The target was a bacterial DUF2249 domain-containing protein: MTTTSTKTTVDVRTIAPRDRHPLIFGTFSSLAQDEALLLINDHDPKPLYYQFQAEHGGEFSWEYLEEGPDVWRVRIGRVAACCS

The starting binder was an antibody Fv: VH: DVQLQESGPSLVKPSQTLSLTCSVTGDSDDDYMWSWIRKFPGNRLEYMGYVLESGSTYYNPSLKSRISITRDTSKNQYYLDLNSVTTEDTATYYCANLGVGYWGQGTLVTVSA VL: DIVLTQSPATLSVTPGNSVSLSCRASQSIGRRLHWYQQKSHESPRLLIKYASTLASGIPSRFSGSGSGTDFTLSINSVETEDFGMYFCQQDNQELITFGGGTKLEIK

A model of the two together, with the target as the first chain:
Amino acid sequence: MTTTSTKTTVDVRTIAPRDRHPLIFGTFSSLAQDEALLLINDHDPKPLYYQFQAEHGGEFSWEYLEEGPDVWRVRIGRVAACCS
Amino acid sequence: DVQLQESGPSLVKPSQTLSLTCSVTGDSDDDYMWSWIRKFPGNRLEYMGYVLESGSTYYNPSLKSRISITRDTSKNQYYLDLNSVTTEDTATYYCANLGVGYWGQGTLVTVSA
Amino acid sequence: DIVLTQSPATLSVTPGNSVSLSCRASQSIGRRLHWYQQKSHESPRLLIKYASTLASGIPSRFSGSGSGTDFTLSINSVETEDFGMYFCQQDNQELITFGGGTKLEIK
């Protein structure tokens, strides 16, 4: 069985807040099906999750790997719209 | 750090639109959900909805036909409009970012003829 | 809607004693349960996030536990500044809900 593979790590903790979402979505757009990015963030990226639901509903996967308190790690995968 | 401050009228007549402004100072972040919450007499809290930095919104289904939450990125403000109010809408209204636990001071809005 | 039921509604305690406050969810919410304190004429203050993680600046006499549907806020050796209202809040769904609150008052 194929598992979603982490292709790249996006650590936004050193990135200005206004630049974080464009980088994350840009990286996500570059993923092939069944590829994922690992997001490293300094807070719970729940607003990002709701934006993914609004813009990519059914086309992404979201898995918390670490839930703070200081470091948040989320694997965000690209999945097929019909099978996600 | 972020500070939030509500502003708007303290008295609104039934059937009018309640309009409030939340002013945000300090660091703003695209990751925040900019929310409105109200506390009724008797200490019941109700989540009203959010607007994201992207402009995407979510509204409590019990308010969906009456509520609008919007933002102005150039002013670091976001807004609540609640249409067709009744005395049941009398409450203390808070703007908040629940992800980080920041709340405004709250503003009491009384709906009375 | 996820209903959060807090008990007791009022809890009377002598300063120095310890107390526990209960919050029960109508369906499993994992650990997405947060605790707030609200004193008279103040805004809510985040105490505990994700069931058990102490929020920044909160004294260590506060602690949280639980997962799924049953959650507890504990205050070890209550101090006079701890009296007020306590609310639990869940964000397991887009519709955020709050518990009805527990009033902590001096005995």

Binder residues carry the prefix H: (heavy chain) or L: (light chain) and are numbered sequentially along each chain; residues without a prefix belong to the target. All structures and binding outcomes described here were computed, not measured.

The site centred on a target loop containing His43 and Asp44 and the following helix, which presented Pro47, Tyr50 and Gln51. In the starting design, CDR-H1 reached His43 and the helical residues Pro17 and His21, while H:Met33 and CDR-H2 lay against the Pro47 helix. The light chain engaged Asp44, Tyr50, Pro69 and Trp72.

## Round 1

Changing H:Val100 to Phe in CDR-H3 gave a better predicted binder. The valine had made no persistent contact, whereas the phenylalanine packed against His43, and H:Asp30 also gained contact with Arg18. The longer, flat side chain probably reached a histidine ring that valine could not. This design became the running best.

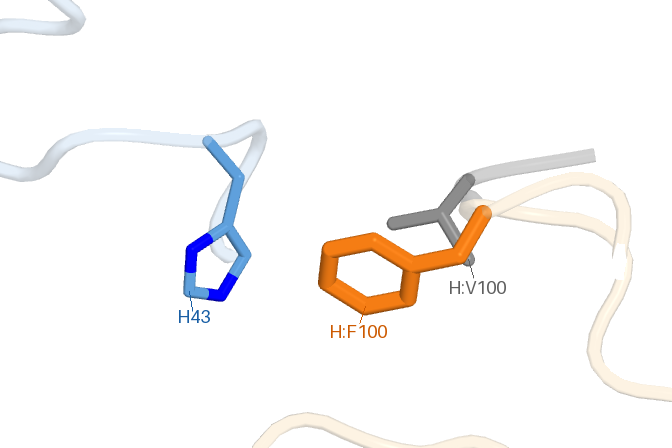
H:Val100 to Phe beside target His43, with the old side chain in gray, the new one in orange and the target in blue. The close-ups each come from a single predicted structure, whose polar contacts are dashed; the discussion ignores those that don't recur across predictions.

## Round 2

H:Ser54 to Arg in CDR-H2, combined with L:Tyr50 to Glu in CDR-L2, left predicted binding about the same. The arginine kept the serine's contact with Gln51, reached Phe25 and formed a salt bridge with Glu55. New hydrogen bonds appeared elsewhere, to His21, Lys46 and Gln51. The glutamate still touched Trp72, but it replaced the tyrosine's packing and hydrogen bond to Asp44 with a nearby like charge. Gains and losses may have cancelled, and neither edit was kept.

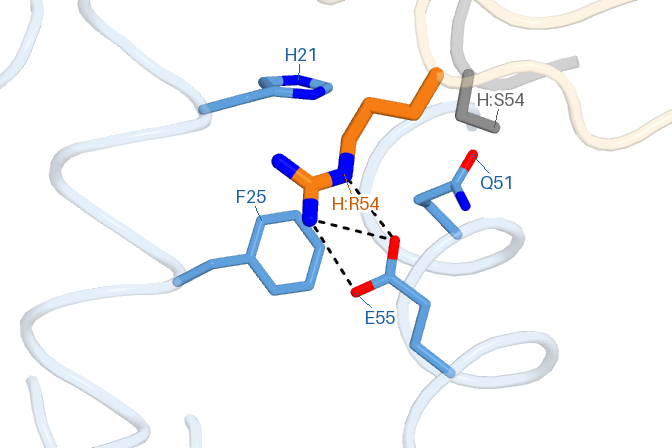
H:Ser54 to Arg, with target His21, Phe25, Gln51 and Glu55.

## Round 3

With H:Asp31 to Ser in CDR-H1 and H:Phe100 to His, the design was a far poorer predicted binder. The aspartate had packed against and hydrogen-bonded to both His21 and His43, and the phenylalanine had rested on His43. Neither replacement held a contact, and CDR-H1 also lost Pro17 and Arg18. Releasing the histidines plausibly explained the decline, although the two edits' shares could not be separated. Both were discarded.

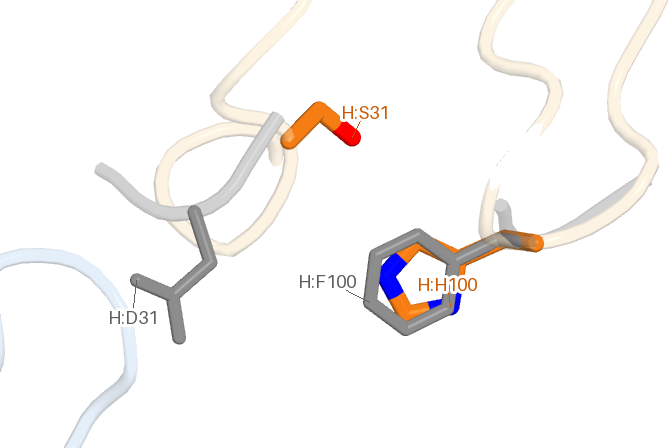
H:Asp31 to Ser and H:Phe100 to His, with the old binder laid onto the new pose and no target residue near enough to draw.

## Round 4

H:Asp30 to Asn in CDR-H1 and H:Leu52 to Pro in CDR-H2 together produced a much poorer predicted binder. The aspartate had touched Arg18 and His21, and the leucine had covered Pro47, Tyr50 and Gln51. The variant could not be placed reliably on the target, so its contacts were unknown. Proline restricts the backbone and may have distorted CDR-H2, but the lost charge could also have mattered. The running best stood.

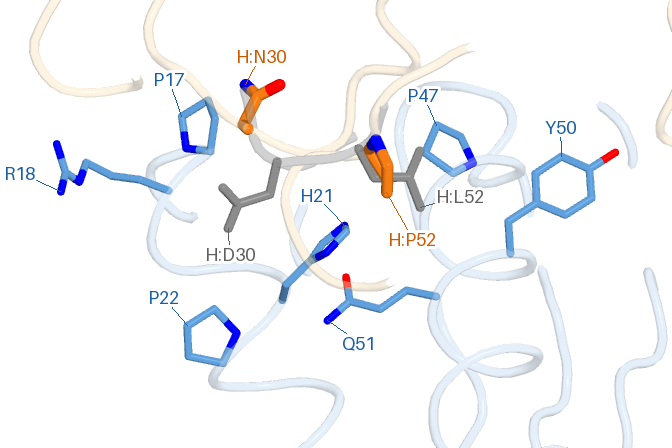
H:Asp30 to Asn and H:Leu52 to Pro, laid onto the earlier design's pose, with target Pro17, Arg18, His21, Pro22, Pro47, Tyr50 and Gln51.

## Round 5

Two CDR-H2 edits, H:Leu52 to Tyr and H:Ser56 to Trp, made a poorer predicted binder. The tyrosine contacted Pro47 and Leu48, giving up the leucine's contacts with Tyr50 and Gln51. The tryptophan lay on Gln51 and Ala54, where serine had only grazed Ala54. The binder shifted, gaining contacts with His43, Tyr50 and Gln51 elsewhere, but H:Asp31 let go of His21 and H:Asp30 of Arg18. The added bulk may have displaced CDR-H1, and the pair was dropped.

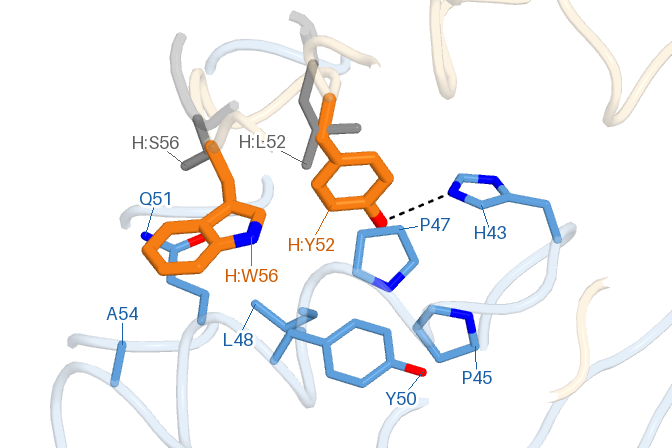
H:Leu52 to Tyr and H:Ser56 to Trp, with the old binder laid onto the new pose, near target His43, Pro45, Pro47, Leu48, Tyr50, Gln51 and Ala54.

## Round 6

A better predicted binder came from H:Ser56 to Asn together with H:Gly99 to Met in CDR-H3. The asparagine turned a marginal touch on Ala54 into packing. The methionine settled against Asp44 and Pro47, where glycine had made no lasting contact. Both side chains probably filled unused space, with flexible, nonpolar methionine suiting the proline ring. Neither was tested alone, and both entered the running best.

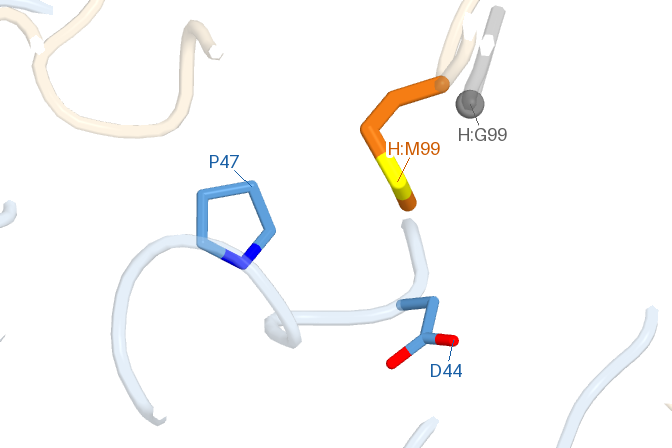
H:Gly99 to Met, with target Asp44 and Pro47.

## Round 7

H:Tyr32 to Asn in CDR-H1, paired with L:Glu94 to Gln in CDR-L3, yielded a better predicted binder. The tyrosine had no stable contact, and the asparagine only brushed Pro47. The glutamine kept the glutamate's packing on Tyr50 and added a hydrogen bond to it through the backbone. H:Asp31 gained Pro47 and H:Asn56 hydrogen-bonded to Glu55, while H:Asp29 left Pro17. These scattered changes suggested a small resettling of the interface that could not be credited to either edit. Both were carried forward.

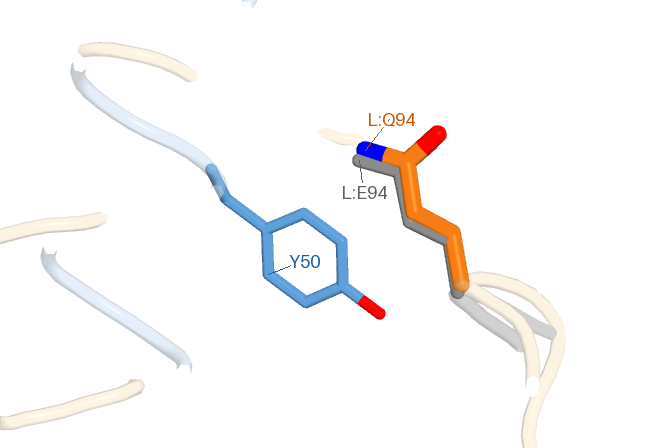
L:Glu94 to Gln, with target Tyr50.

## Round 8

After H:Asp29 to Tyr in CDR-H1, the design was neither a better nor a poorer predicted binder. In the running best, this aspartate formed a salt bridge with Arg20 but also sat near the like charge of Asp42. Tyrosine removed both interactions and only skimmed Pro17. H:Asp30 took over the Arg20 salt bridge and hydrogen-bonded to His43, which may have compensated. The edit was not retained.

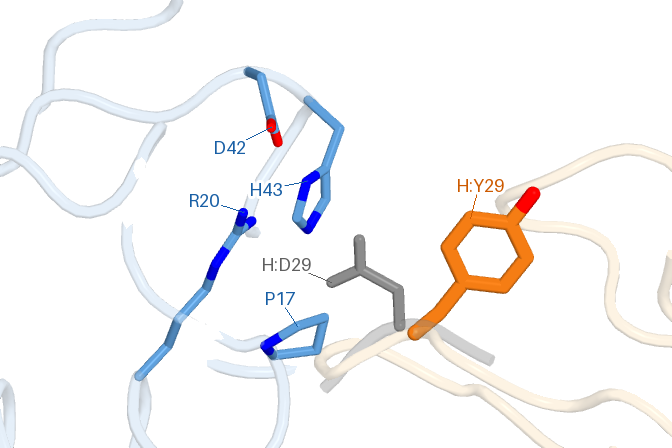
H:Asp29 to Tyr, with target Pro17, Arg20, Asp42 and His43.

## Round 9

H:Asp29 to Leu gave a comparable predicted binder. Leucine also made only a glancing contact with Pro17, but this time H:Asp30 did not pick up the salt bridge. Compensation therefore seemed unnecessary, perhaps because the aspartate's attraction to Arg20 had been offset by repulsion from Asp42. The running best was unchanged.

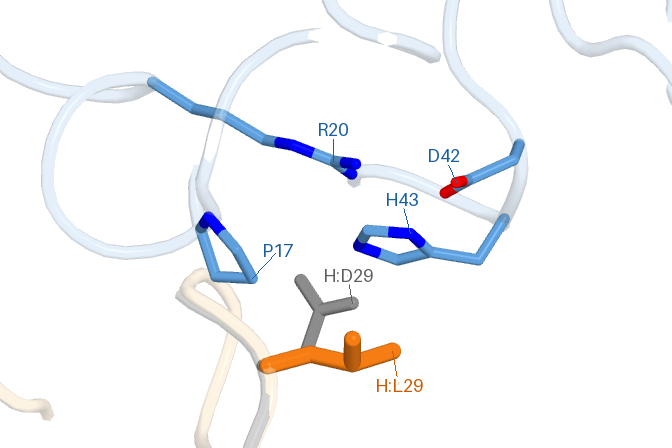
H:Asp29 to Leu, with target Pro17, Arg20, Asp42 and His43.

## Round 10

The CDR-H2 pair H:Tyr50 to Phe and H:Ser54 to Gly resulted in a poorer predicted binder. Phenylalanine preserved the packing on the target's Tyr50, but glycine lost the serine's contact with Gln51, and the hydrogen bond from H:Asn56 to Glu55 disappeared. Glycine may have loosened the loop, although a role for the missing tyrosine hydroxyl was not excluded. Neither edit was kept.

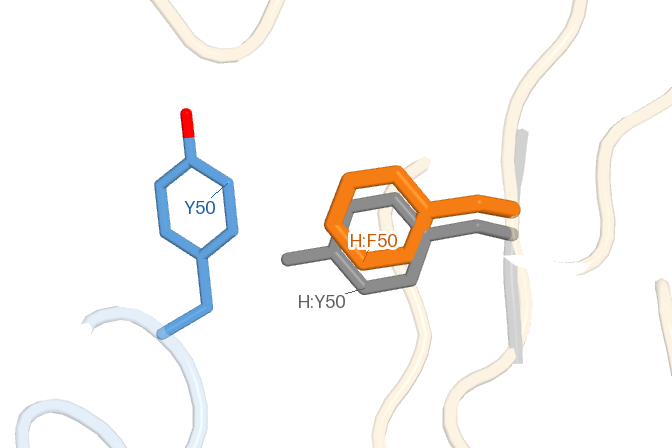
H:Tyr50 to Phe, with target Tyr50.

## Round 11

Combining H:Asp29 to Trp with H:Ser54 to Thr made the design a poorer predicted binder. Tryptophan gave up the Arg20 salt bridge for a faint contact with Pro17, and H:Asp30 again engaged Arg20 and His43. Threonine still packed on Gln51, but H:Asn56 lost its bond to Glu55. Because similar CDR-H1 changes had been neutral in round 8, the branched threonine was a plausible but unproven cause. The pair was set aside.

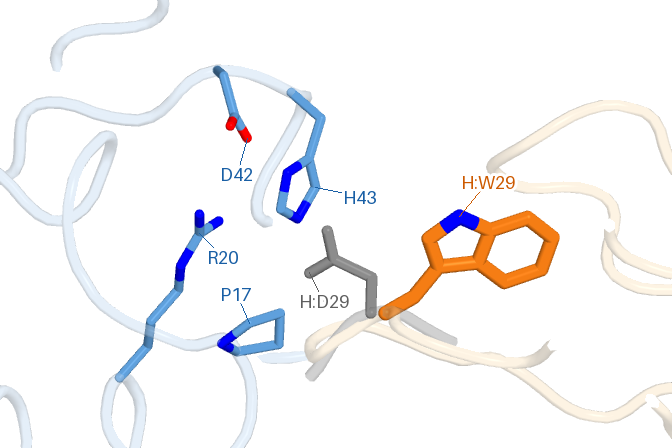
H:Asp29 to Trp, with target Pro17, Arg20, Asp42 and His43.

## Round 12

On its own, H:Leu52 to Gln gave a poorer predicted binder. Glutamine traded the leucine's packing across Pro47, Tyr50 and Gln51 for a hydrogen bond to the Pro47 backbone. Its neighbours also disengaged: H:Tyr50 from Tyr50, H:Ser54 from Gln51 and H:Asn56 from Glu55. The compact, nonpolar leucine appeared to seat the whole loop on the helix, and it stayed in the running best.

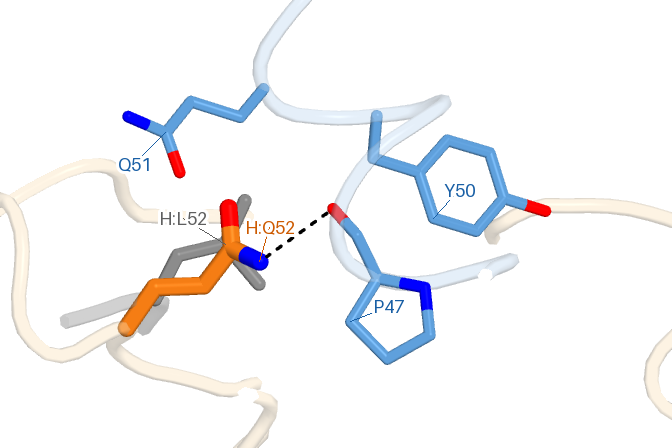
H:Leu52 to Gln, with target Pro47, Tyr50 and Gln51.

## Round 13

A far poorer predicted binder followed from H:Leu52 to Phe with H:Phe100 to Gly. The new phenylalanine kept the leucine's contacts with Pro47, Tyr50 and Gln51, but glycine left nothing to pack on His43. H:Asp31 also lost its packing on His43, H:Asp30 on His21 and H:Ser54 on Gln51. In light of round 1, removing the ring at H:100 probably contributed, though extra bulk at H:52 may have too. Both edits were discarded.

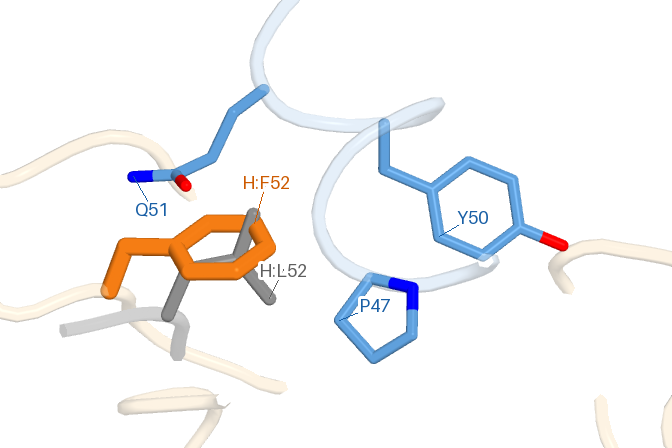
H:Leu52 to Phe, with target Pro47, Tyr50 and Gln51.

## Round 14

H:Met99 to His made little difference to predicted binding. In the running best, methionine packed on Asp44, Lys46 and Pro47. Histidine kept Asp44 and Pro47, exchanged Lys46 for His43 and hydrogen-bonded to the Asp44 backbone. Occupying this space seemed to matter more than the exact chemistry. Methionine was retained.

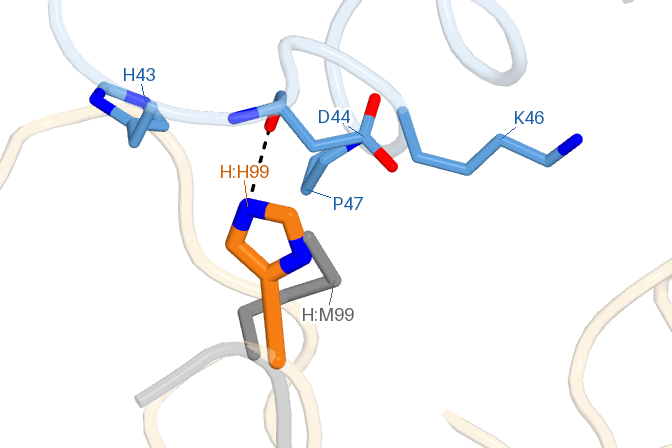
H:Met99 to His, with target His43, Asp44, Lys46 and Pro47.

## Round 15

Shortening L:Ile96 to Val in CDR-L3 gave an essentially equivalent predicted binder. Neither side chain made sustained contact with the target, consistent with the neutral result. The edit was not adopted.

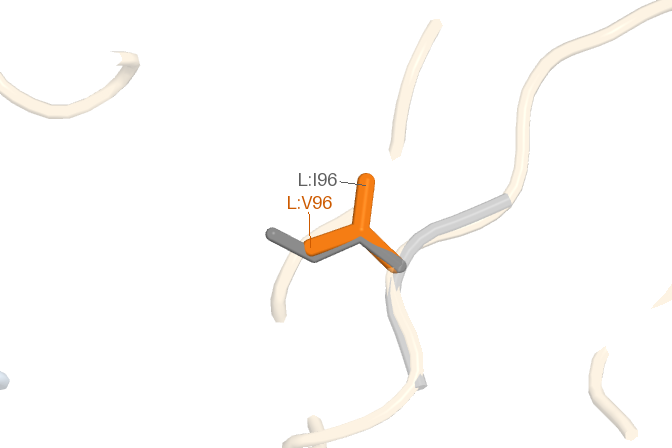
L:Ile96 to Val, with no target residue near enough to draw.

## The resulting design

The best design overall came from round 7. It carried H:Tyr32 to Asn, H:Ser56 to Asn, H:Gly99 to Met, H:Val100 to Phe and L:Glu94 to Gln, and was a far better predicted binder than the start, with a confidently modelled interface.

Its sequence was: VH: DVQLQESGPSLVKPSQTLSLTCSVTGDSDDDNMWSWIRKFPGNRLEYMGYVLESGNTYYNPSLKSRISITRDTSKNQYYLDLNSVTTEDTATYYCANLMFGYWGQGTLVTVSA VL: DIVLTQSPATLSVTPGNSVSLSCRASQSIGRRLHWYQQKSHESPRLLIKYASTLASGIPSRFSGSGSGTDFTLSINSVETEDFGMYFCQQDNQQLITFGGGTKLEIK

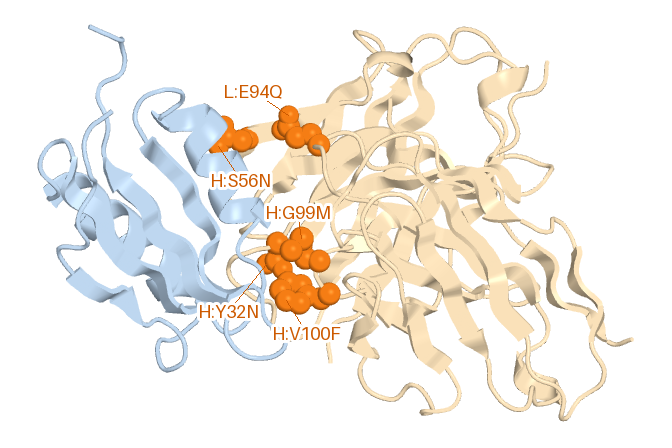
The whole final complex, with the target in pale blue, the binder in pale orange and side chains that differ from the start as orange spheres.

## What the predictions favored

At the target's histidines, the predictions favored phenylalanine at H:100 against His43, the only gain traced to a single edit, alongside H:Asp31 hydrogen-bonding to His21 and His43. Along the Pro47 helix, they favored nonpolar leucine at H:52, supported by H:Met33 and H:Tyr50, and a space-filling methionine or histidine at H:99. The best design also placed small polar residues at H:54 and H:56 against Gln51, Ala54 and Glu55, and glutamine at L:94 against Tyr50. It met Asp44 with a salt bridge from L:Arg32 and a hydrogen bond from L:Tyr50. H:29 and L:96 tolerated the single edits tried, without benefit.

The predictions disfavored glutamine at H:52 and, on evidence from paired edits only, proline or an aromatic ring there, glycine or threonine at H:54, and replacement of H:Asp31 or H:Phe100. Overall, they favored filling gaps beside His43 and Pro47 while keeping CDR-H1 on the histidines and CDR-H2 on the helix.